# Mutating a helical minibinder against the copper chaperone PCu(A)C

The starting design is an 85-residue helical minibinder that lays its first helix across the strands and loops of the copper chaperone PCu(A)C, from the Rhizobium/Agrobacterium group. All structures and binding outcomes here are computed predictions, not measurements.

Target sequence: MKTFTKLAFLGLFAATGIAFSGAAADEAPVKFGNLEITSAFTKAMLPGQPVGGGYLTVKNNGPADDMLVSVASPAAGTVELHEMAMQGEVMRMRKLDTGIAIPAGKTVELTPGGLHLMFMKVKEPFKQGDKVPVTLTFEKAGKMDITLPVEAAGPGGHAHK

Starting binder: SAKALINDLKAYTMMNFYGLDESGDATSEDFKQLKAQLEKHYKDLKNRKEFQTSPEAYKKLKKIFKILKKQIDKKIAELEAIENQ

Predicted complex (target, then binder):
């Protein structure tokens, strides 16, 4: 008999005074055709946490609309595209089956509380300091590989800009 | 920013809520543990300068906390009703 969801809230990793050089490297845009990716990250997963989140910003410098149609990662069974929004007094998350539009000349943000990647069936919990590889598939630009640095768990545990 | 911190709280809570709900085998105890983590994070956040120096920001944080807590409480009650049959 397996306890499927033993959430052992082992607490927060208090990262005190340790300087990691990786944060500066992840601030530069990653260019792919007319697209630029910035601010890519994920967060460490607490013990028993069932899913992971992924975040990034996509700027479309080209003249044509594009669409982020799928994401894959060896770290997870599936990666879904989701939107979080308030509907009345209810917070809802919905899967975006068609993808995320990236209109020509526009910047689209995947951020906590909004559009995001959802890592399902994660093989090992993400640990702060690790990197999570992902392949982004854009309808027009094609496939692009990036890595998501894993930032501290919980609210306020990562460097927002 | 206060907005970013509120969004972090929303994201943390609702991702775990969604993941537990989608698993198909989560129990009321799993959601009680999520509620406890929500309460802990709210307590930590409300003491940050972004919320101590702005009554407007604090009001928004408190409203979001209440909405999230109410959703978790509803799920707990639903699961307990099933589990007690």

On helix 1, the binder's K10, M14, M15 and Y18 cover a methionine-rich target surface that includes M84, M91, M93 and M118. From helix 4, I67, L68 and Q71 meet the target strands around M86 and M91. The target's loop residue P155 nestles among the binder's D8, L9 and Y12, joined by H41 and L45 from helix 2.

Each candidate is made from, and compared with, the best design so far, called the reference.

## L to F at position 5, Q to E at position 37

Mutating L to F at position 5 and Q to E at position 37 leaves predicted affinity about the same. The phenylalanine rests against the target's G156, which leucine only grazes, while position 37 has no lasting contact either way. The starting design remains the reference.

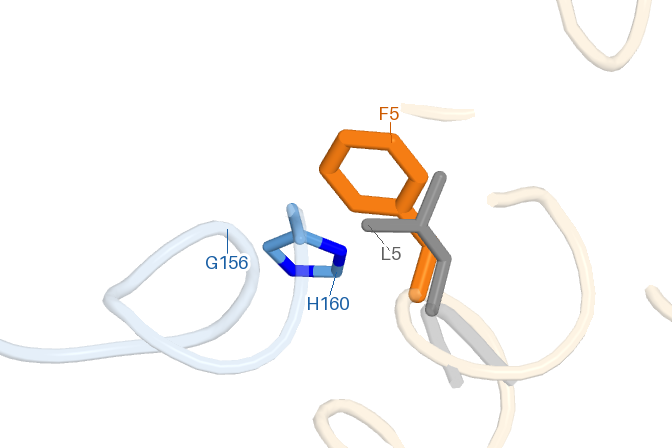
L to F at position 5, with the old side chain in gray, the new one in orange, and target residues G156 and H160 in blue. The close-ups each come from a single predicted structure, whose polar contacts are dashed; only those that persist from model to model count as bonds in the text.

## D to L at position 8, M to W at position 14

With D to L at position 8 and M to W at position 14, computed binding holds level. L8 gives up aspartate's hydrogen bond to the target's G156 backbone but reaches its K43, P112 and A159, and W14 adds target M93. New nonpolar contact may offset the lost bond. Neither mutation is kept.

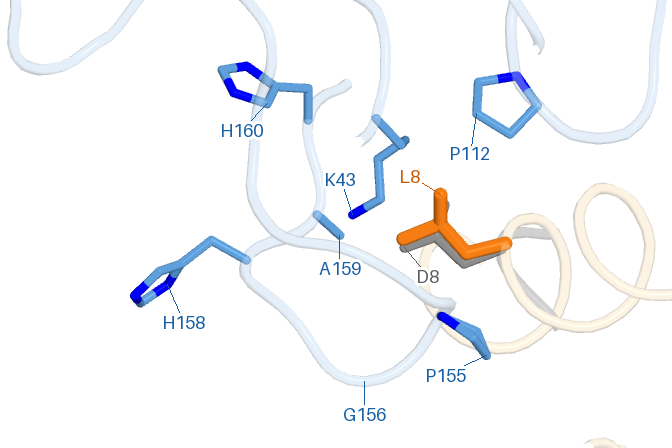
D to L at position 8, with target residues including K43, P112, P155, G156 and A159.

## N to K at position 7, K to F at position 10

Predicted affinity is lower after N to K at position 7 and K to F at position 10, so both are dropped. K7 only skims the target's G113, where asparagine sits snugly. F10 keeps target M91 and adds M84 and G113. Either mutation could be responsible.

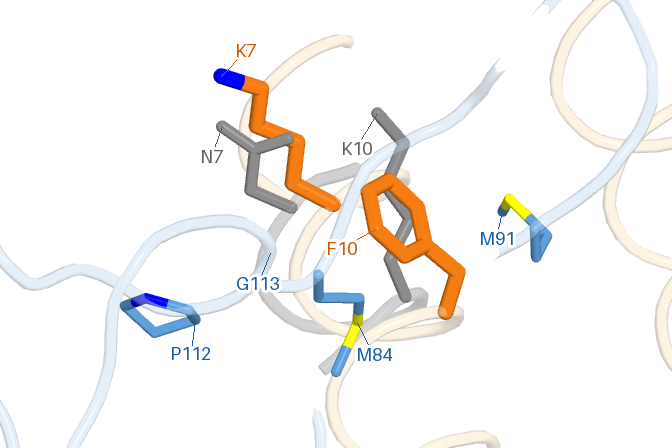
N to K at position 7 and K to F at position 10, with target M84, M91, P112 and G113.

## D to V at position 25, A to H at position 26

This candidate combines D to V at position 25 with A to H at position 26 and is about as likely to bind, by the model. Both lie in a binder loop that has no steady hold on the target before or after. The reference stands.

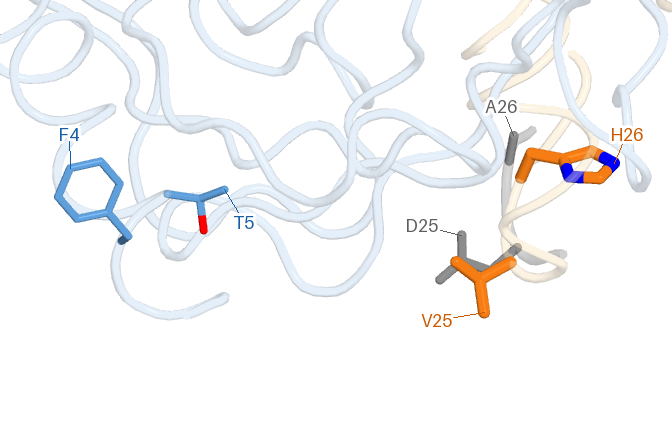
D to V at position 25 and A to H at position 26, with target F4 and T5.

## D to E at position 30

D to E at position 30 makes no real difference to computed binding and is not retained. This helix 2 side chain lengthens and keeps its charge, but neither version engages the target consistently.

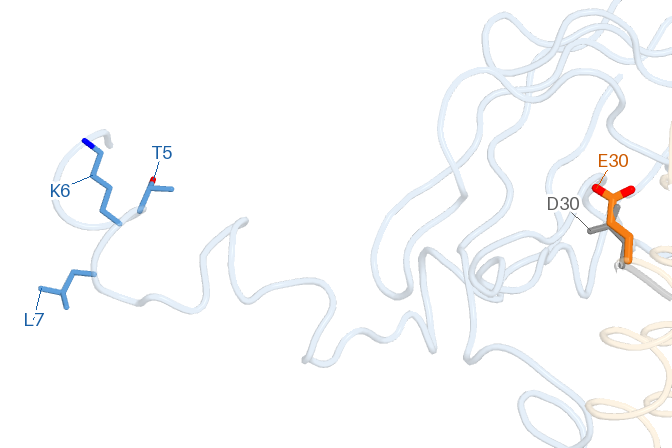
D to E at position 30, with target T5, K6 and L7.

## G to L at position 19, T to N at position 27

Together, G to L at position 19 and T to N at position 27 are predicted to destabilize the complex. Leucine presses on the target's P50 and V51, which glycine hardly reaches, while the binder's N16 and Y18 lose target Q49 and M120, respectively. Loop position 27 makes no steady contact, so crowding by leucine is a plausible but unproven cause. Both are discarded.

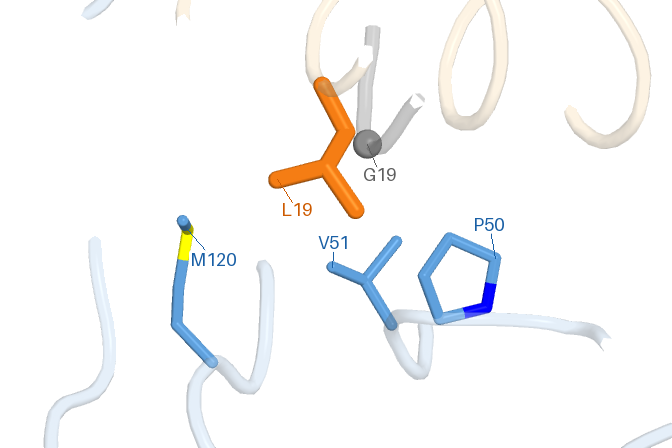
G to L at position 19, with target P50, V51 and M120.

## Q to S at position 37

Predicted affinity is essentially unchanged by Q to S at position 37. Like glutamine and glutamate, serine finds no stable partner on the target from this spot on helix 2. The reference stays.

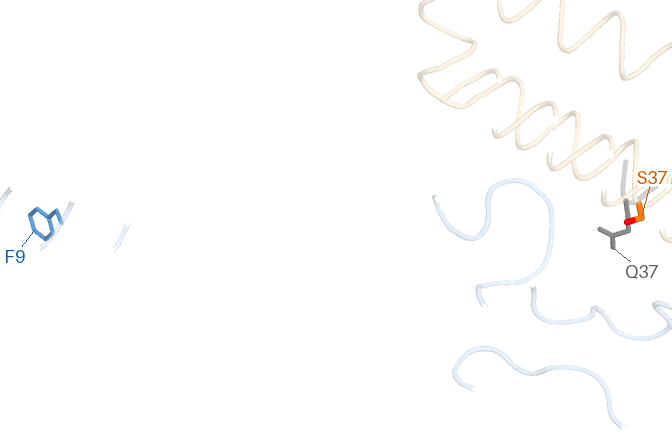
Q to S at position 37, with target F9.

## I to V at position 67

I to V at position 67 brings neither a predicted gain nor a loss. Valine still meets the target's M86 from helix 4, suggesting that the smaller branched side chain is enough. The reference keeps isoleucine.

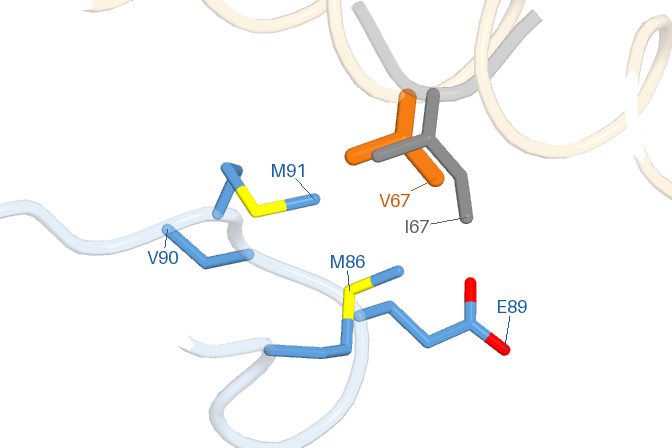
I to V at position 67, with target M86, E89, V90 and M91.

## N to T at position 16

Computed binding goes up with N to T at position 16. Asparagine touches the target's Q49 and P50, whereas threonine keeps only P50. The binder's Y12 picks up target Q49 and its N7 gains target P112, although its D8 loses the hydrogen bond to target G156. A compact, less polar side chain may let the helix settle better against the proline. This candidate becomes the reference.

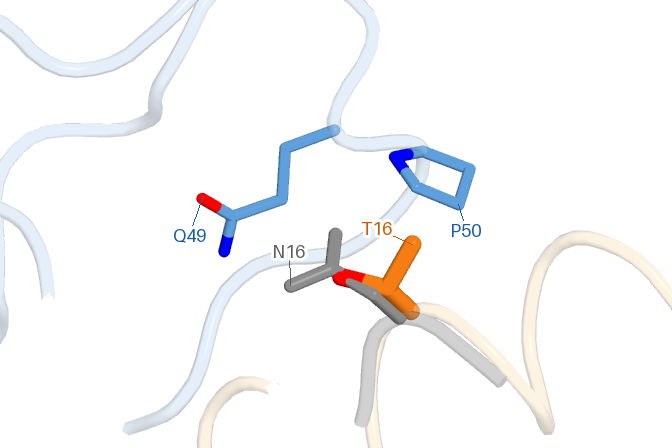
N to T at position 16, with target Q49 and P50.

## N to W at position 7

N to W at position 7 gives a predicted loss and is set aside. Tryptophan retains the target's P112 and G113 and adds T111, so the contacts do not explain the drop. Given the earlier lysine candidate, this site may prefer a short side chain.

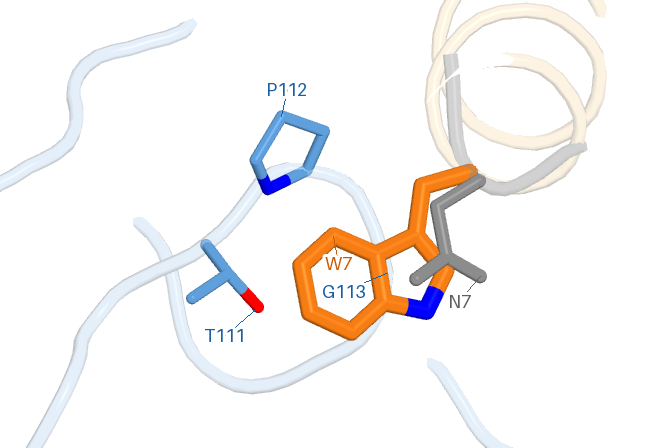
N to W at position 7, with target T111, P112 and G113.

## G to A at position 19

After G to A at position 19, predicted affinity stays about where it is. Alanine makes fuller contact with the target's P50 and V51, while the binder's Y18 loses target M120. There seems to be room for a methyl group but no benefit, and glycine remains.

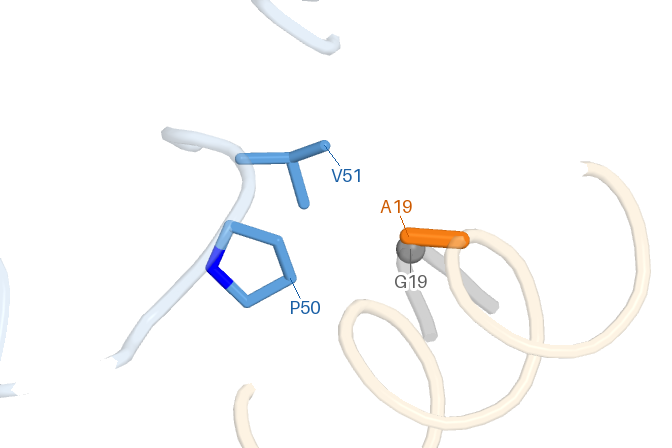
G to A at position 19, with target P50 and V51.

## H to L at position 41

H to L at position 41 is predicted to stabilize the complex. Both side chains lean on the target's P155, but with leucine the binder's L45 rejoins that proline. Binder D8 also regains its hydrogen bond to target G156 while losing a salt bridge to target K43. An aliphatic side chain probably suits the nonpolar proline ring better than polar histidine does. The new reference carries T16 and L41.

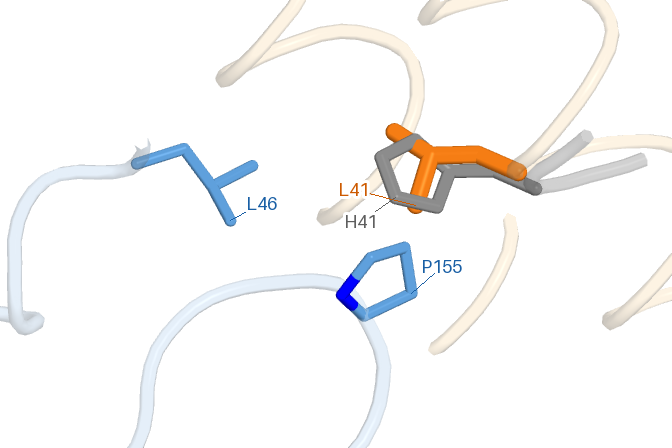
H to L at position 41, with target L46 and P155.

## K to E at position 69

Computed binding is little changed by K to E at position 69. The charge reverses at a helix 4 site with no persistent target contact, and the mutation is not carried forward.

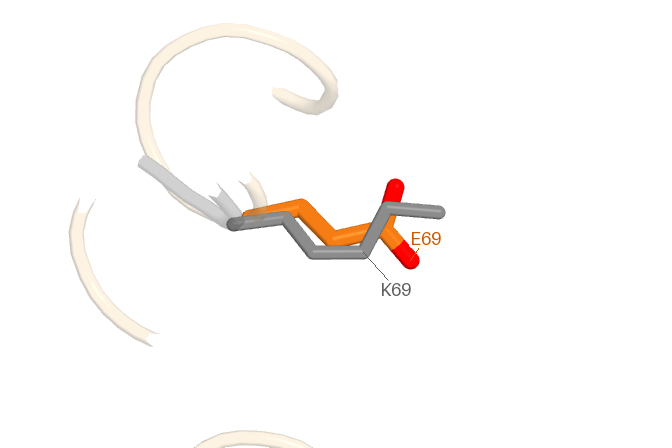
K to E at position 69, with no target residue near enough to draw.

## M to V at position 14, M to Y at position 15

A candidate with M to V at position 14 and M to Y at position 15 is less likely to bind, by the model. V14 keeps the same target methionines. Y15 spreads onto the target's M84 and H116 and hydrogen bonds to its Y55, but the binder's Y18 loses target M118. The ring may crowd its neighbors, or valine may fit or support the helix less well. The reference is unchanged.

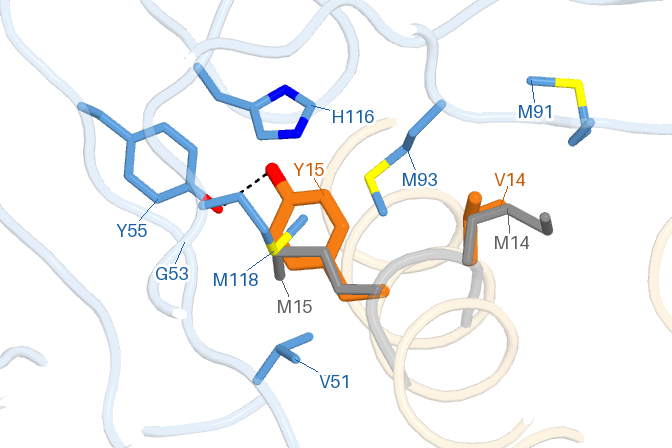
M to V at position 14 and M to Y at position 15, with target residues including Y55, M91, M93, H116 and M118.

## L to G at position 9

With L to G at position 9, computed binding goes down. Leucine lies against the target's P155, which glycine scarcely brushes. Losing that nonpolar cover is a likely cause, and glycine may also loosen helix 1. Leucine stays.

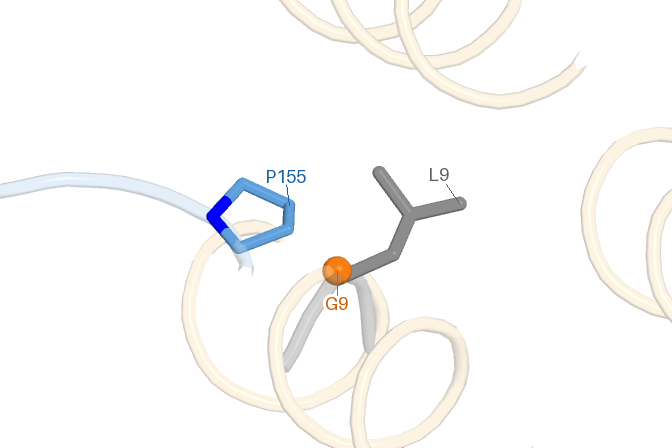
L to G at position 9, with target P155.

## A to F at position 11, L to V at position 68

Pairing A to F at position 11 with L to V at position 68 produces a large predicted loss. Alanine sits against the target's P112, while phenylalanine also pushes in among its Y55, M84, M93, G113 and H116. The binder's Y12 and M15 lose target L46 and G53, respectively, and the shorter V68 lets go of target M91. The ring may wedge helix 1 out of place, but its effect cannot be separated from valine's. Neither is kept.

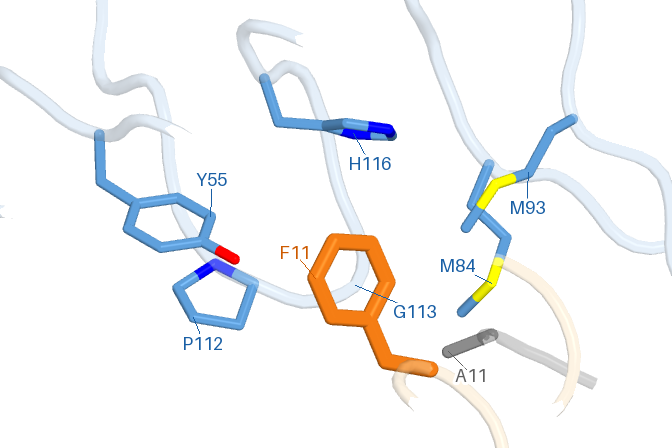
A to F at position 11, with target Y55, M84, M93, P112, G113 and H116.

## M to E at position 15, L to M at position 41

Predicted affinity is higher with M to E at position 15 and L to M at position 41. Glutamate leaves the target's G53, keeps M93 and M118, adds H116 and hydrogen bonds to Y55. The binder's M41 holds target P155, as leucine does. Tyrosine at position 15 also bonds to target Y55, so any advantage of glutamate may lie in doing so with a slim, flexible chain. Neither mutation is tested alone, and both enter the reference.

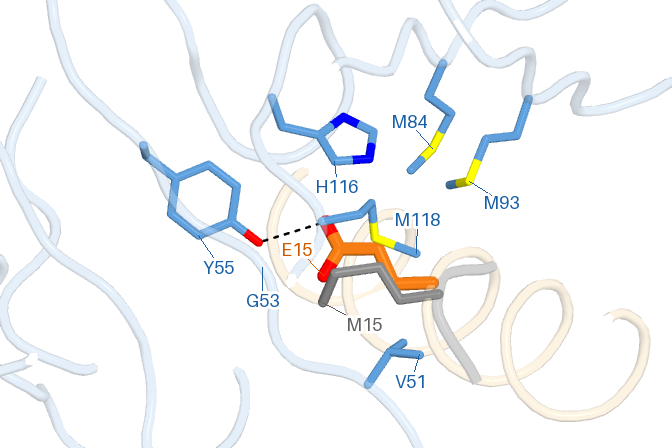
M to E at position 15, with target residues including G53, Y55, M93, H116 and M118.

## The resulting design

The best design overall carries M to E at position 15, N to T at position 16 and H to M at position 41. Its predicted affinity is far higher than the starting design's, and its interface is modelled with confidence.

Final binder: SAKALINDLKAYTMETFYGLDESGDATSEDFKQLKAQLEKMYKDLKNRKEFQTSPEAYKKLKKIFKILKKQIDKKIAELEAIENQ

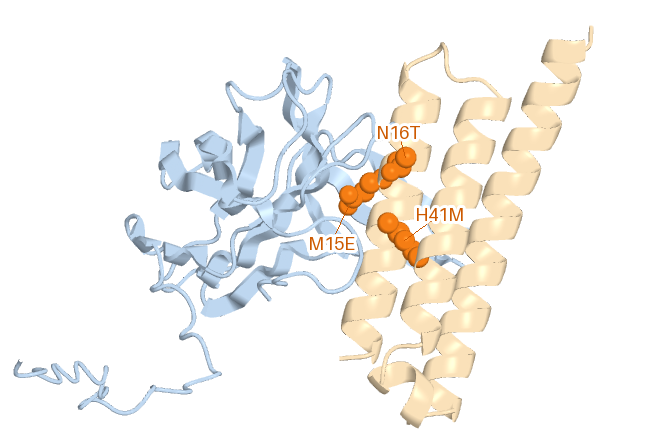
The final complex, with the target in pale blue, the binder in pale orange and side chains that differ from the start as orange spheres.

## What this target wants from a binder

The predictions favor a helix that covers the target's methionine-rich strands with the nonpolar parts of K10, M14 and Y18. Helix 4 supports it with aliphatic residues at 67 and 68, and with Q71 hydrogen bonding to the target's M91 backbone. Around the target's P155, they favor hydrophobic binder residues: leucine at 9 and leucine or methionine at 41, alongside L45. Threonine at 16 is preferred to asparagine, and glutamate at 15, at least when paired with methionine at 41, offers a polar partner for the target's Y55.

The predictions argue against long or bulky side chains at binder position 7 and glycine at 9. Less certainly, because these mutations come in pairs, they disfavor aromatic rings at 11 and 15, leucine at 19 and a shorter side chain at 68. On this surface, touching more of the target does not by itself raise predicted affinity.